A lone aspartate, set in a loop between two strands, supplies the only charged side chain at this site on cellulose synthase from Halotalea alkalilenta. Nearby lie hydrophobic side chains and glycine-bearing loops.

Target sequence: MAQSEAALAETISRYHADRRRQGGWLELVALLGDELCASVGEEDAEAFFRHVGSCLADRQPLPSQGTLGELEAALNRLLAELDWGFCRLSAKSDAILIQHYELPSPRSPAPSWERLSTALLSGLFETWINGQGGSARVTALAEVEAGGRAFSYG

Starting 65-residue minibinder: SAKDQFRLLRLFTPEEVYRFLLNNYRKGRITEEDIEEIAEAFREDGDQERIAEVAEELLREIRSQ

A model of the two together, with the target as the first chain:
Amino acid sequence: MAQSEAALAETISRYHADRRRQGGWLELVALLGDELCASVGEEDAEAFFRHVGSCLADRQPLPSQGTLGELEAALNRLLAELDWGFCRLSAKSDAILIQHYELPSPRSPAPSWERLSTALLSGLFETWINGQGGSARVTALAEVEAGGRAFSYG
Amino acid sequence: SAKDQFRLLRLFTPEEVYRFLLNNYRKGRITEEDIEEIAEAFREDGDQERIAEVAEELLREIRSQ
């Protein structure tokens, strides 16, 4: 019989060292998204994911920022806590351009994931930026290079 | 209100504020009166006078045409 306390401690330690961030939960959320689309249709599933993104932002309010660079850095700190990539913010002549990169993708097939995660990010950025004193909408733009996603606030 | 919609201008540099207001004015999204309201609102917000100054500069430019 192996010495149970030392063996268990080593097993627990190895378990934590071997864990990959977001592997199991991402797969479950992506499957939930596919099943939601099947149950209520893609438009309603998108609206729900957008709403969840807004709720998530509400749980992580930011104090007022003084520059766009400060806002970007603060949003990137929050995204890093979620392990959800990073963003860049740019002032344009009629909007704030949001570019987001490196959102994790599920390993298993998830045909709705890109659509639903884009909706989620839209709600998240909209609520975060409106928390700084705006009232505009975030809309997803057409595909962008380098696997990134672009959004317009405004 | 216009003040609420443009509170985010504090995040922009003065040059970015000028271009943003000018573009929205040229597109008809804001009027000369709106720009006056923006200038007044940011004057009342004591640490945002630089935005008020940019809006007033734009008004002067518009009125000189």
């Amino acid at each position: 019989m192996a010495q149970s306390e030392a063996a268990l401690a080593e097993t627990i330690s190895r378990y934590h060292a071997d864990r990959r961030r977001q592997g199991g939960w991402l797969e479950l959320v992506a499957l939930l998204g596919d099943e939601l689309c099947a149950s209520v249709g893609e438009e309603d599933a998108e609206a729900f994911f957008r709403h969840v993104g807004s709720c998530l932002a509400d749980r992580q309010p930011l104090p007022s920022q003084g520059t766009l660079g400060e806002l970007e850095a603060a949003l990137n700190r929050l995204l890093a806590e979620l392990d959800w990539g990073f963003c860049r913010l740019s002032a344009k002549s009629d909007a704030i351009l949001i570019q987001h990169y490196e959102l994790p993708s599920p390993r298993s097939p998830a045909p709705s994931w890109e659509r639903l995660s884009t909706a989620l990010l839209s709600g998240l950025f909209e609520t975060w930026i409106n928390g700084q004193g705006g009232s505009a909408r975030v809309t997803a733009l057409a595909e962008v290079e380098a696997g990134g996603r672009a959004f317009s606030y405004g | 209100s216009a003040k609420d919609q443009f509170r985010l201008l504090r995040l922009f540099t003065p040059e970015e504020v000028y271009r943003f207001l000018l573009n929205n004015y040229r597109k008809g999204r804001i009027t000369e009166e709106d720009i006056e309201e923006i200038a007044e609102a940011f004057r009342e917000d004591g640490d945002q006078e630089r935005i008020a100054e940019v809006a007033e500069e734009l008004l002067r430019e518009i009125r000189s045409q």

Every structure and change in binding described here is computed, not measured. The binder's first helix meets the target's loops around Gly66 and Gly133, while its second runs past the target's Ser93 and Asp94. Each design is compared with the reference, the best design so far, beginning with this one.

## Positions 12 and 27

The first design changes phenylalanine 12 to tyrosine and lysine 27 to isoleucine. Phe12, in a loop, rests on the target's Ala91 and Ile96, and Lys27 forms a salt bridge with its Asp94. The predicted effect is a reduction in binding. Tyr12 keeps those partners, while Ile27 has no steady contact. The lost charge pair may be responsible, but the hydroxyl could also contribute.

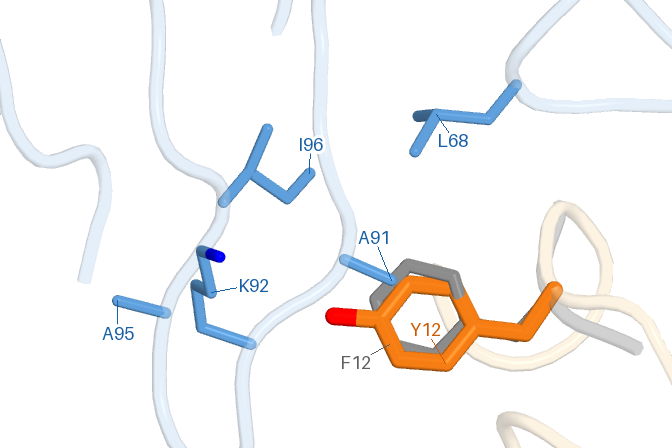
Phenylalanine 12 to tyrosine near the target's Ala91 and Ile96, with the old side chain gray, the new orange and target residues blue. The close-ups each come from a single predicted structure, whose polar contacts are dashed; only those that persist from model to model count as bonds in the text.

## Positions 8 and 20

Leucine 8 and phenylalanine 20 both change to serine. Leu8, in the first helix, lies against the target's Gln132, Gly133, Gly134 and Tyr153; Phe20, in the second, covers its Ser93 and Asp94. The binder is predicted to be far less able to bind. No reliable bound structure emerges, plausibly because two large nonpolar surfaces disappear together.

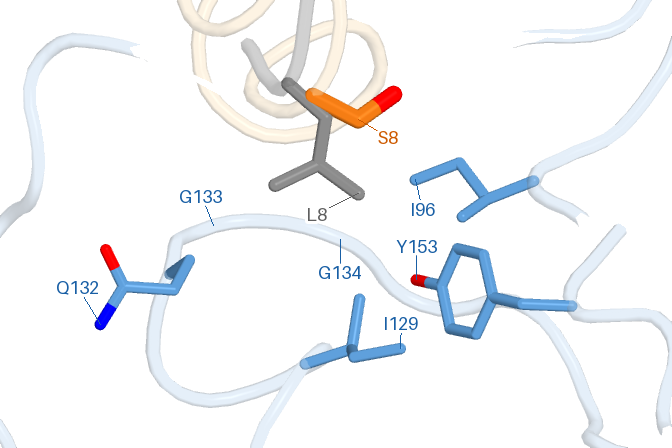
Leucine 8 to serine, superimposed on the earlier pose, near the target's Gly133 and Tyr153.

## Tyrosine at 8

Leucine 8, beside the target's Gly133 and Tyr153, changes to tyrosine. The modelled grip tightens, and this becomes the reference. Tyr8 reaches the target's Ile96 and makes a backbone hydrogen bond with its Gly133, although binder Arg29 loses a salt bridge. A broad ring probably spans this patch better.

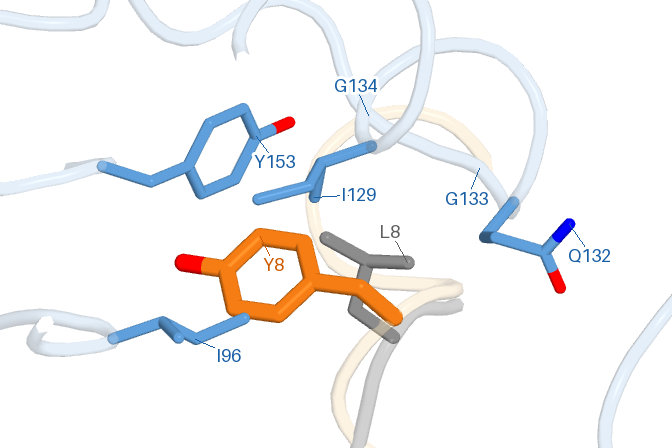
Leucine 8 to tyrosine among the target's Ile96, Gly133 and Tyr153.

## Glycine at 11

Leucine 11 changes to glycine. The leucine nestles along the target's Gln65 to Leu68, hydrogen bonding backbone to backbone with Leu68. This design is predicted to fall far below the reference. Its placement is uncertain; glycine likely both empties a hydrophobic contact and loosens the helix.

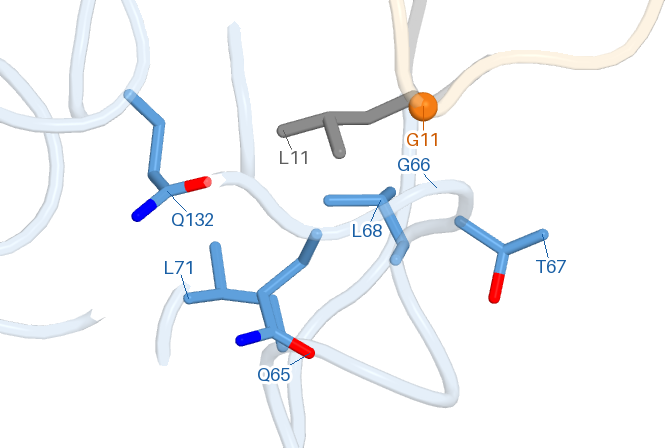
Leucine 11 to glycine, superimposed on the earlier pose, beside the target's Gln65 to Leu68.

## Threonine at 10

Arginine 10, which hydrogen bonds to the target's Gln132 and Gln65 backbone, changes to threonine. The computed effect is weaker binding. Thr10 only grazes the target's Gly66, and seems too short to replace those bonds.

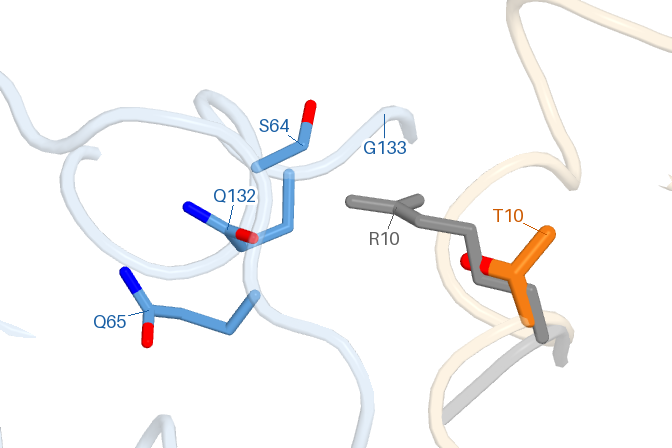
Arginine 10 to threonine near the target's Ser64, Gln65 and Gln132.

## Arginine at 24

Asparagine 24, on the second helix and scarcely reaching the target's Ser93 and Asp94, changes to arginine. The binder is expected to bind better, making this the reference. Arg24 lies against the target's Asp94 and hydrogen bonds to its backbone, and binder Arg29 regains its salt bridge. Length and positive charge both plausibly suit this acidic loop.

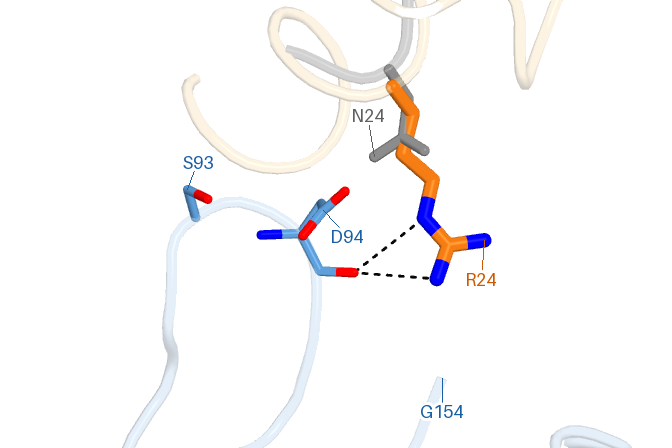
Asparagine 24 to arginine beside the target's Ser93 and Asp94.

## Alanine at 23

Asparagine 23, which touches the target's Ser93, changes to alanine. The predicted grip neither tightens nor loosens, so the reference stays. Ala23 keeps the contact, suggesting the amide is dispensable.

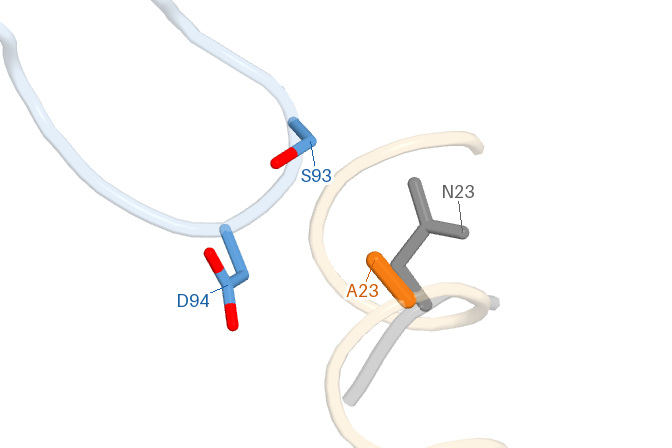
Asparagine 23 to alanine beside the target's Ser93 and Asp94.

## Positions 20 and 29

Phenylalanine 20 changes to methionine and arginine 29 to isoleucine. Phe20 covers the target's Asp94 and shares a backbone hydrogen bond with its Ser93; Arg29, in a loop, pairs with that aspartate. The computed result badly trails the reference. Met20 still touches the aspartate, but the backbone bond and salt bridge go, and binder Leu11 loses some packing. Either change could be responsible.

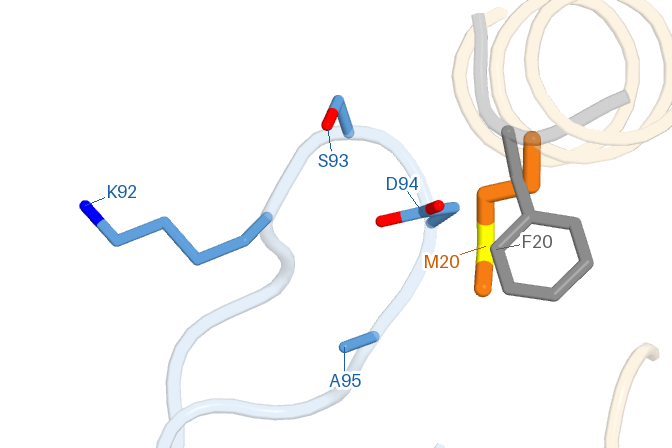
Phenylalanine 20 to methionine beside the target's Lys92 to Ala95.

## Positions 23 and 48

Asparagine 23 changes to alanine and glutamine 48 to alanine. Asn23 touches the target's Ser93, while Gln48, in a loop, has no steady contact. The predicted effect is an improvement, and both changes enter the reference. Ala23 now meets the target's Asp94 too, and binder Arg10 and Phe20 gain contacts with the target's Ser64 and Ser93, respectively. Since Ala23 alone is neutral, Ala48 appears to matter, but it makes no steady contact that would explain why.

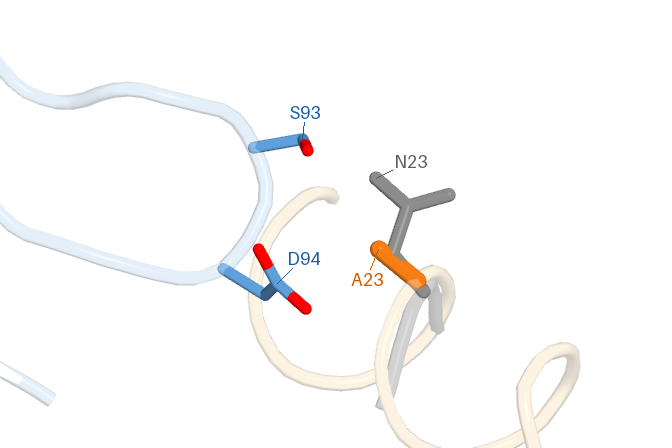
Asparagine 23 to alanine against the target's Ser93 and Asp94.

## Positions 23 and 24

Alanine 23 changes to arginine and arginine 24 to asparagine. Both old residues touch the target's Asp94, Arg24 also bonding to its backbone. The binder is predicted to be much less able to bind. Arg23 keeps alanine's partners, but Asn24 hardly reaches the loop and binder Phe20 loses the target's Ser93. Moving the charge one position apparently fails to preserve the fit.

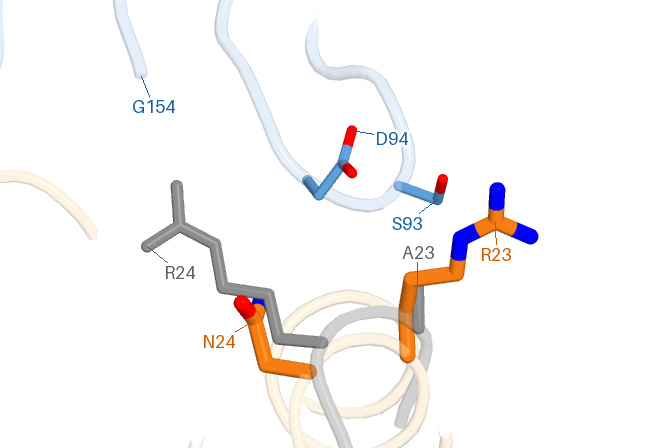
Alanine 23 to arginine and arginine 24 to asparagine near the target's Ser93 and Asp94.

## Histidine at 4

Aspartate 4, early in the first helix and just brushing the target's Gly133 to Ser135, changes to histidine. The modelled grip is about the same, and the change is not kept. His4 gains a backbone hydrogen bond with the target's Gly134, so an added contact need not bring a benefit.

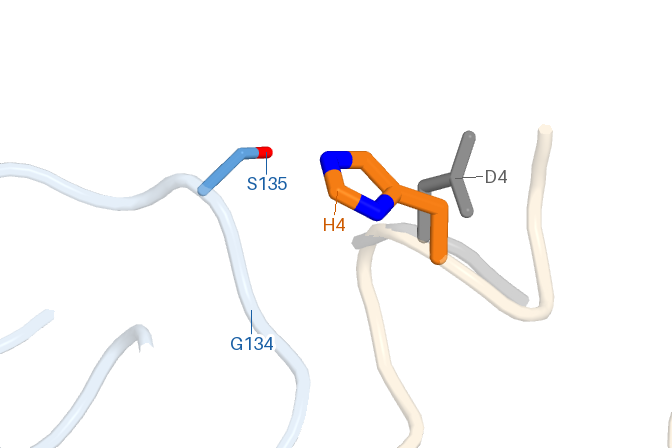
Aspartate 4 to histidine near the target's Gly134 and Ser135.

## Arginine at 20

Phenylalanine 20, lying over the target's Ser93 and Asp94, changes to arginine. This design is predicted to do far worse than the reference. Arg20 hydrogen bonds to the target's Asp94 backbone, but the ring's packing is gone and first-helix contacts shift. Even beside an acid, this position seems to need a flat nonpolar face more than a charge.

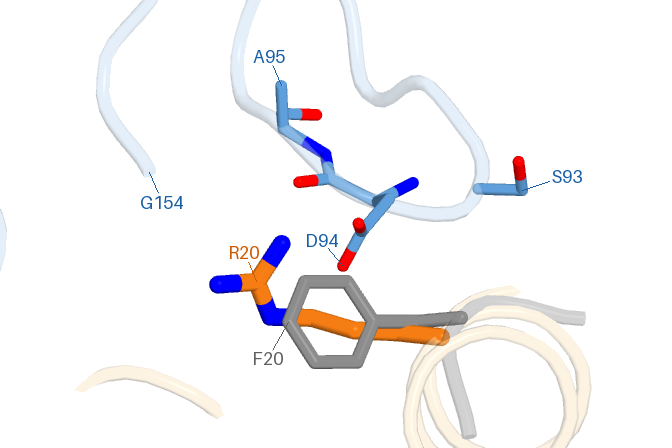
Phenylalanine 20 to arginine beside the target's Ser93, Asp94 and Ala95.

## Isoleucine at 8

Tyrosine 8, spanning the target's Ile96, Gly133 and Tyr153, changes to isoleucine. The computed effect is a large reduction in binding. Ile8 meets only the target's Gln132 and Gly133, and binder Arg7 and Arg10 lose hydrogen bonds. The shorter, branched side chain probably cannot bridge the patch.

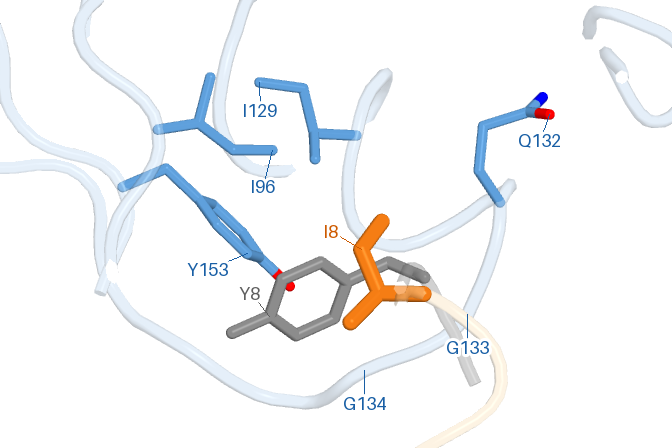
Tyrosine 8 to isoleucine among the target's Ile96, Gly133 and Tyr153.

## Positions 8 and 23

Tyrosine 8 changes to methionine and alanine 23 to threonine. Tyr8 contacts the target's Ile96, Gly133 and Tyr153, and Ala23 its Ser93 and Asp94. The binder is expected to bind far less well. Met8 misses the target's Ile96, and Thr23 its Ser93. Binder Arg7 and Arg10 again lose bonds, hinting at the missing ring, though threonine's share is unknown.

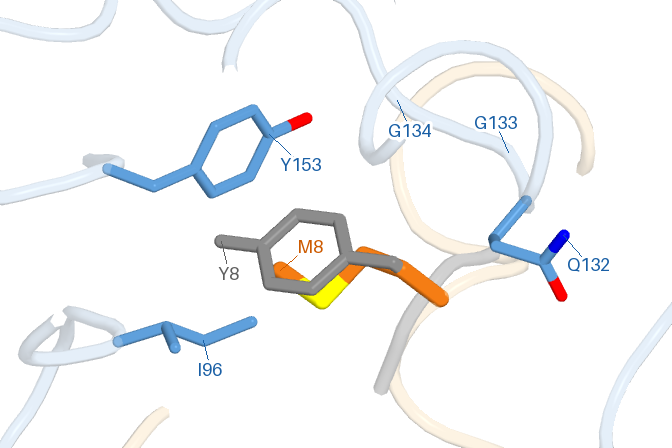
Tyrosine 8 to methionine near the target's Ile96, Gly133 and Tyr153.

## Asparagine at 24

Arginine 24, bonded to the target's Asp94 backbone, changes to asparagine. The predicted grip loosens. Asn24 scarcely reaches the loop, and binder Phe20 loses the target's Ser93. This supports a need for reach, and the larger loss when Arg23 accompanies it suggests that Arg23 carries its own cost.

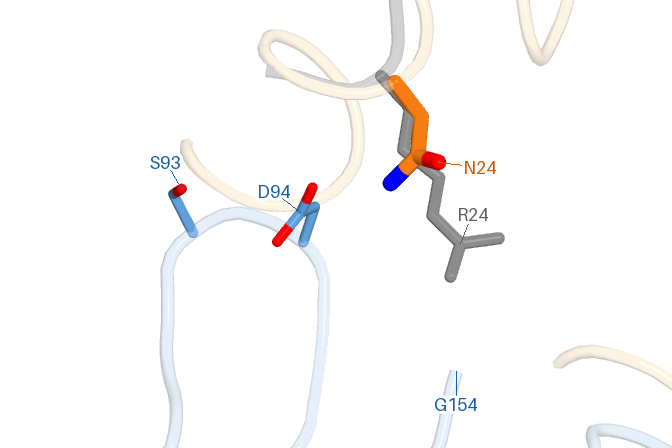
Arginine 24 to asparagine near the target's Ser93 and Asp94.

## Positions 11 and 20

Leucine 11 changes to valine and phenylalanine 20 to leucine. Leu11 fits against the target's Gln65 to Leu68 and Gln132, and Phe20 against its Ser93 and Asp94. The computed result ranks far below the reference. No dependable binding arrangement appears. Both replacements are hydrophobic but smaller, so size and shape likely matter at one or both positions.

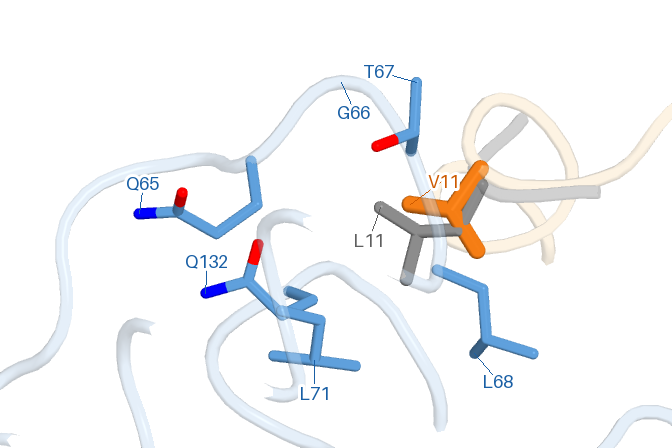
Leucine 11 to valine near the target's Gln65 to Leu68 and Gln132.

## Leucine at 8

Tyrosine 8, against the target's Ile96, Gly133 and Tyr153, changes to leucine. The predicted effect is a steep drop in binding. Leu8 touches the target's Ile129, Gln132 and Tyr153, but loses its Ile96 and the Gly133 backbone bond. Binder Arg7 and Arg10 also lose bonds, suggesting the ring helps seat the whole helix.

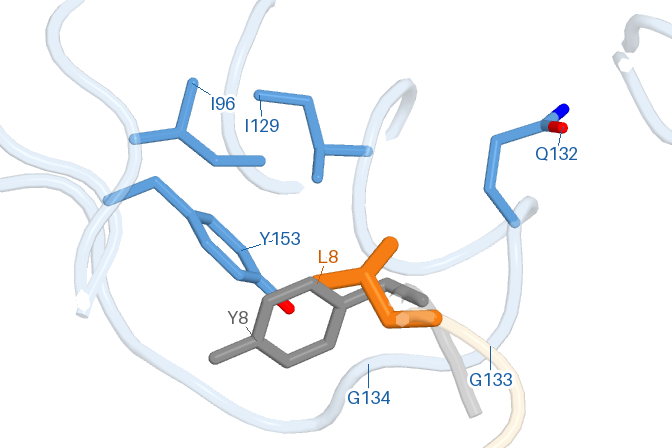
Tyrosine 8 to leucine among the target's Ile96, Ile129, Gln132 and Tyr153.

## Methionine at 29

Arginine 29, salt-bridged to the target's Asp94, changes to methionine. The binder is predicted to bind about as well, and the reference stays. Met29 only skims the aspartate, so this bridge seems expendable, perhaps because binder Arg24 and Lys27 remain nearby. That points toward Met20 in the earlier pairing with Ile29, without proving it.

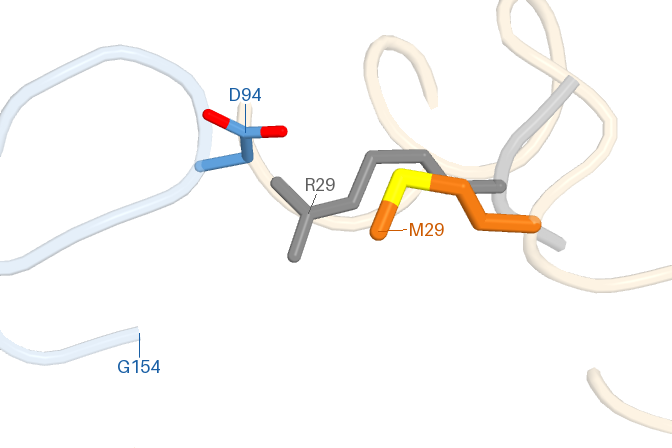
Arginine 29 to methionine near the target's Asp94 and Gly154.

## What this target wants

The best design carries Tyr8, Ala23, Arg24 and Ala48, and is predicted to bind far better than the start, with a confidently modelled interface.

Final sequence: SAKDQFRYLRLFTPEEVYRFLLARYRKGRITEEDIEEIAEAFREDGDAERIAEVAEELLREIRSQ

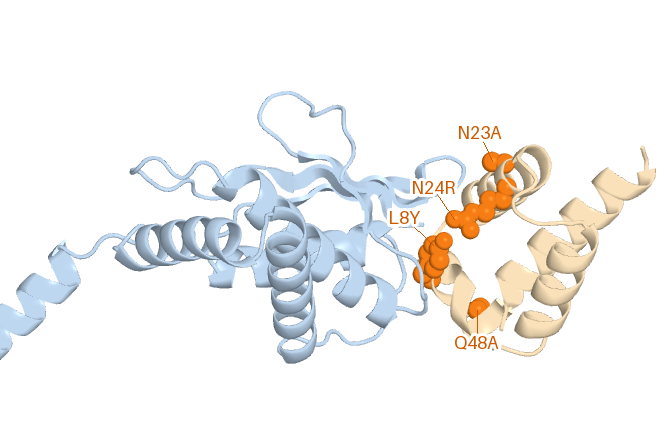
The final complex, with the target pale blue, the binder pale orange and side chains that differ from the start as orange spheres.

On the first helix, the predictions favor tyrosine at 8 to span the target's Ile96, Gly133 and Tyr153, leucine at 11 against its Gln65 to Leu68, and a long hydrogen bond donor, arginine, at 10. On the second, they favor phenylalanine at 20, a small residue at 23 and arginine at 24, all facing the target's Ser93 and Asp94. Binder Phe12 and Lys27 are worth keeping, though tested only together, while positions 4 and 29 look tolerant. Alanine at 48 is favored alongside Ala23, for unclear reasons.

The predictions argue against shrinking positions 8, 10, 11 or 24, and against trading the ring at 20 for a charge simply because an aspartate is near.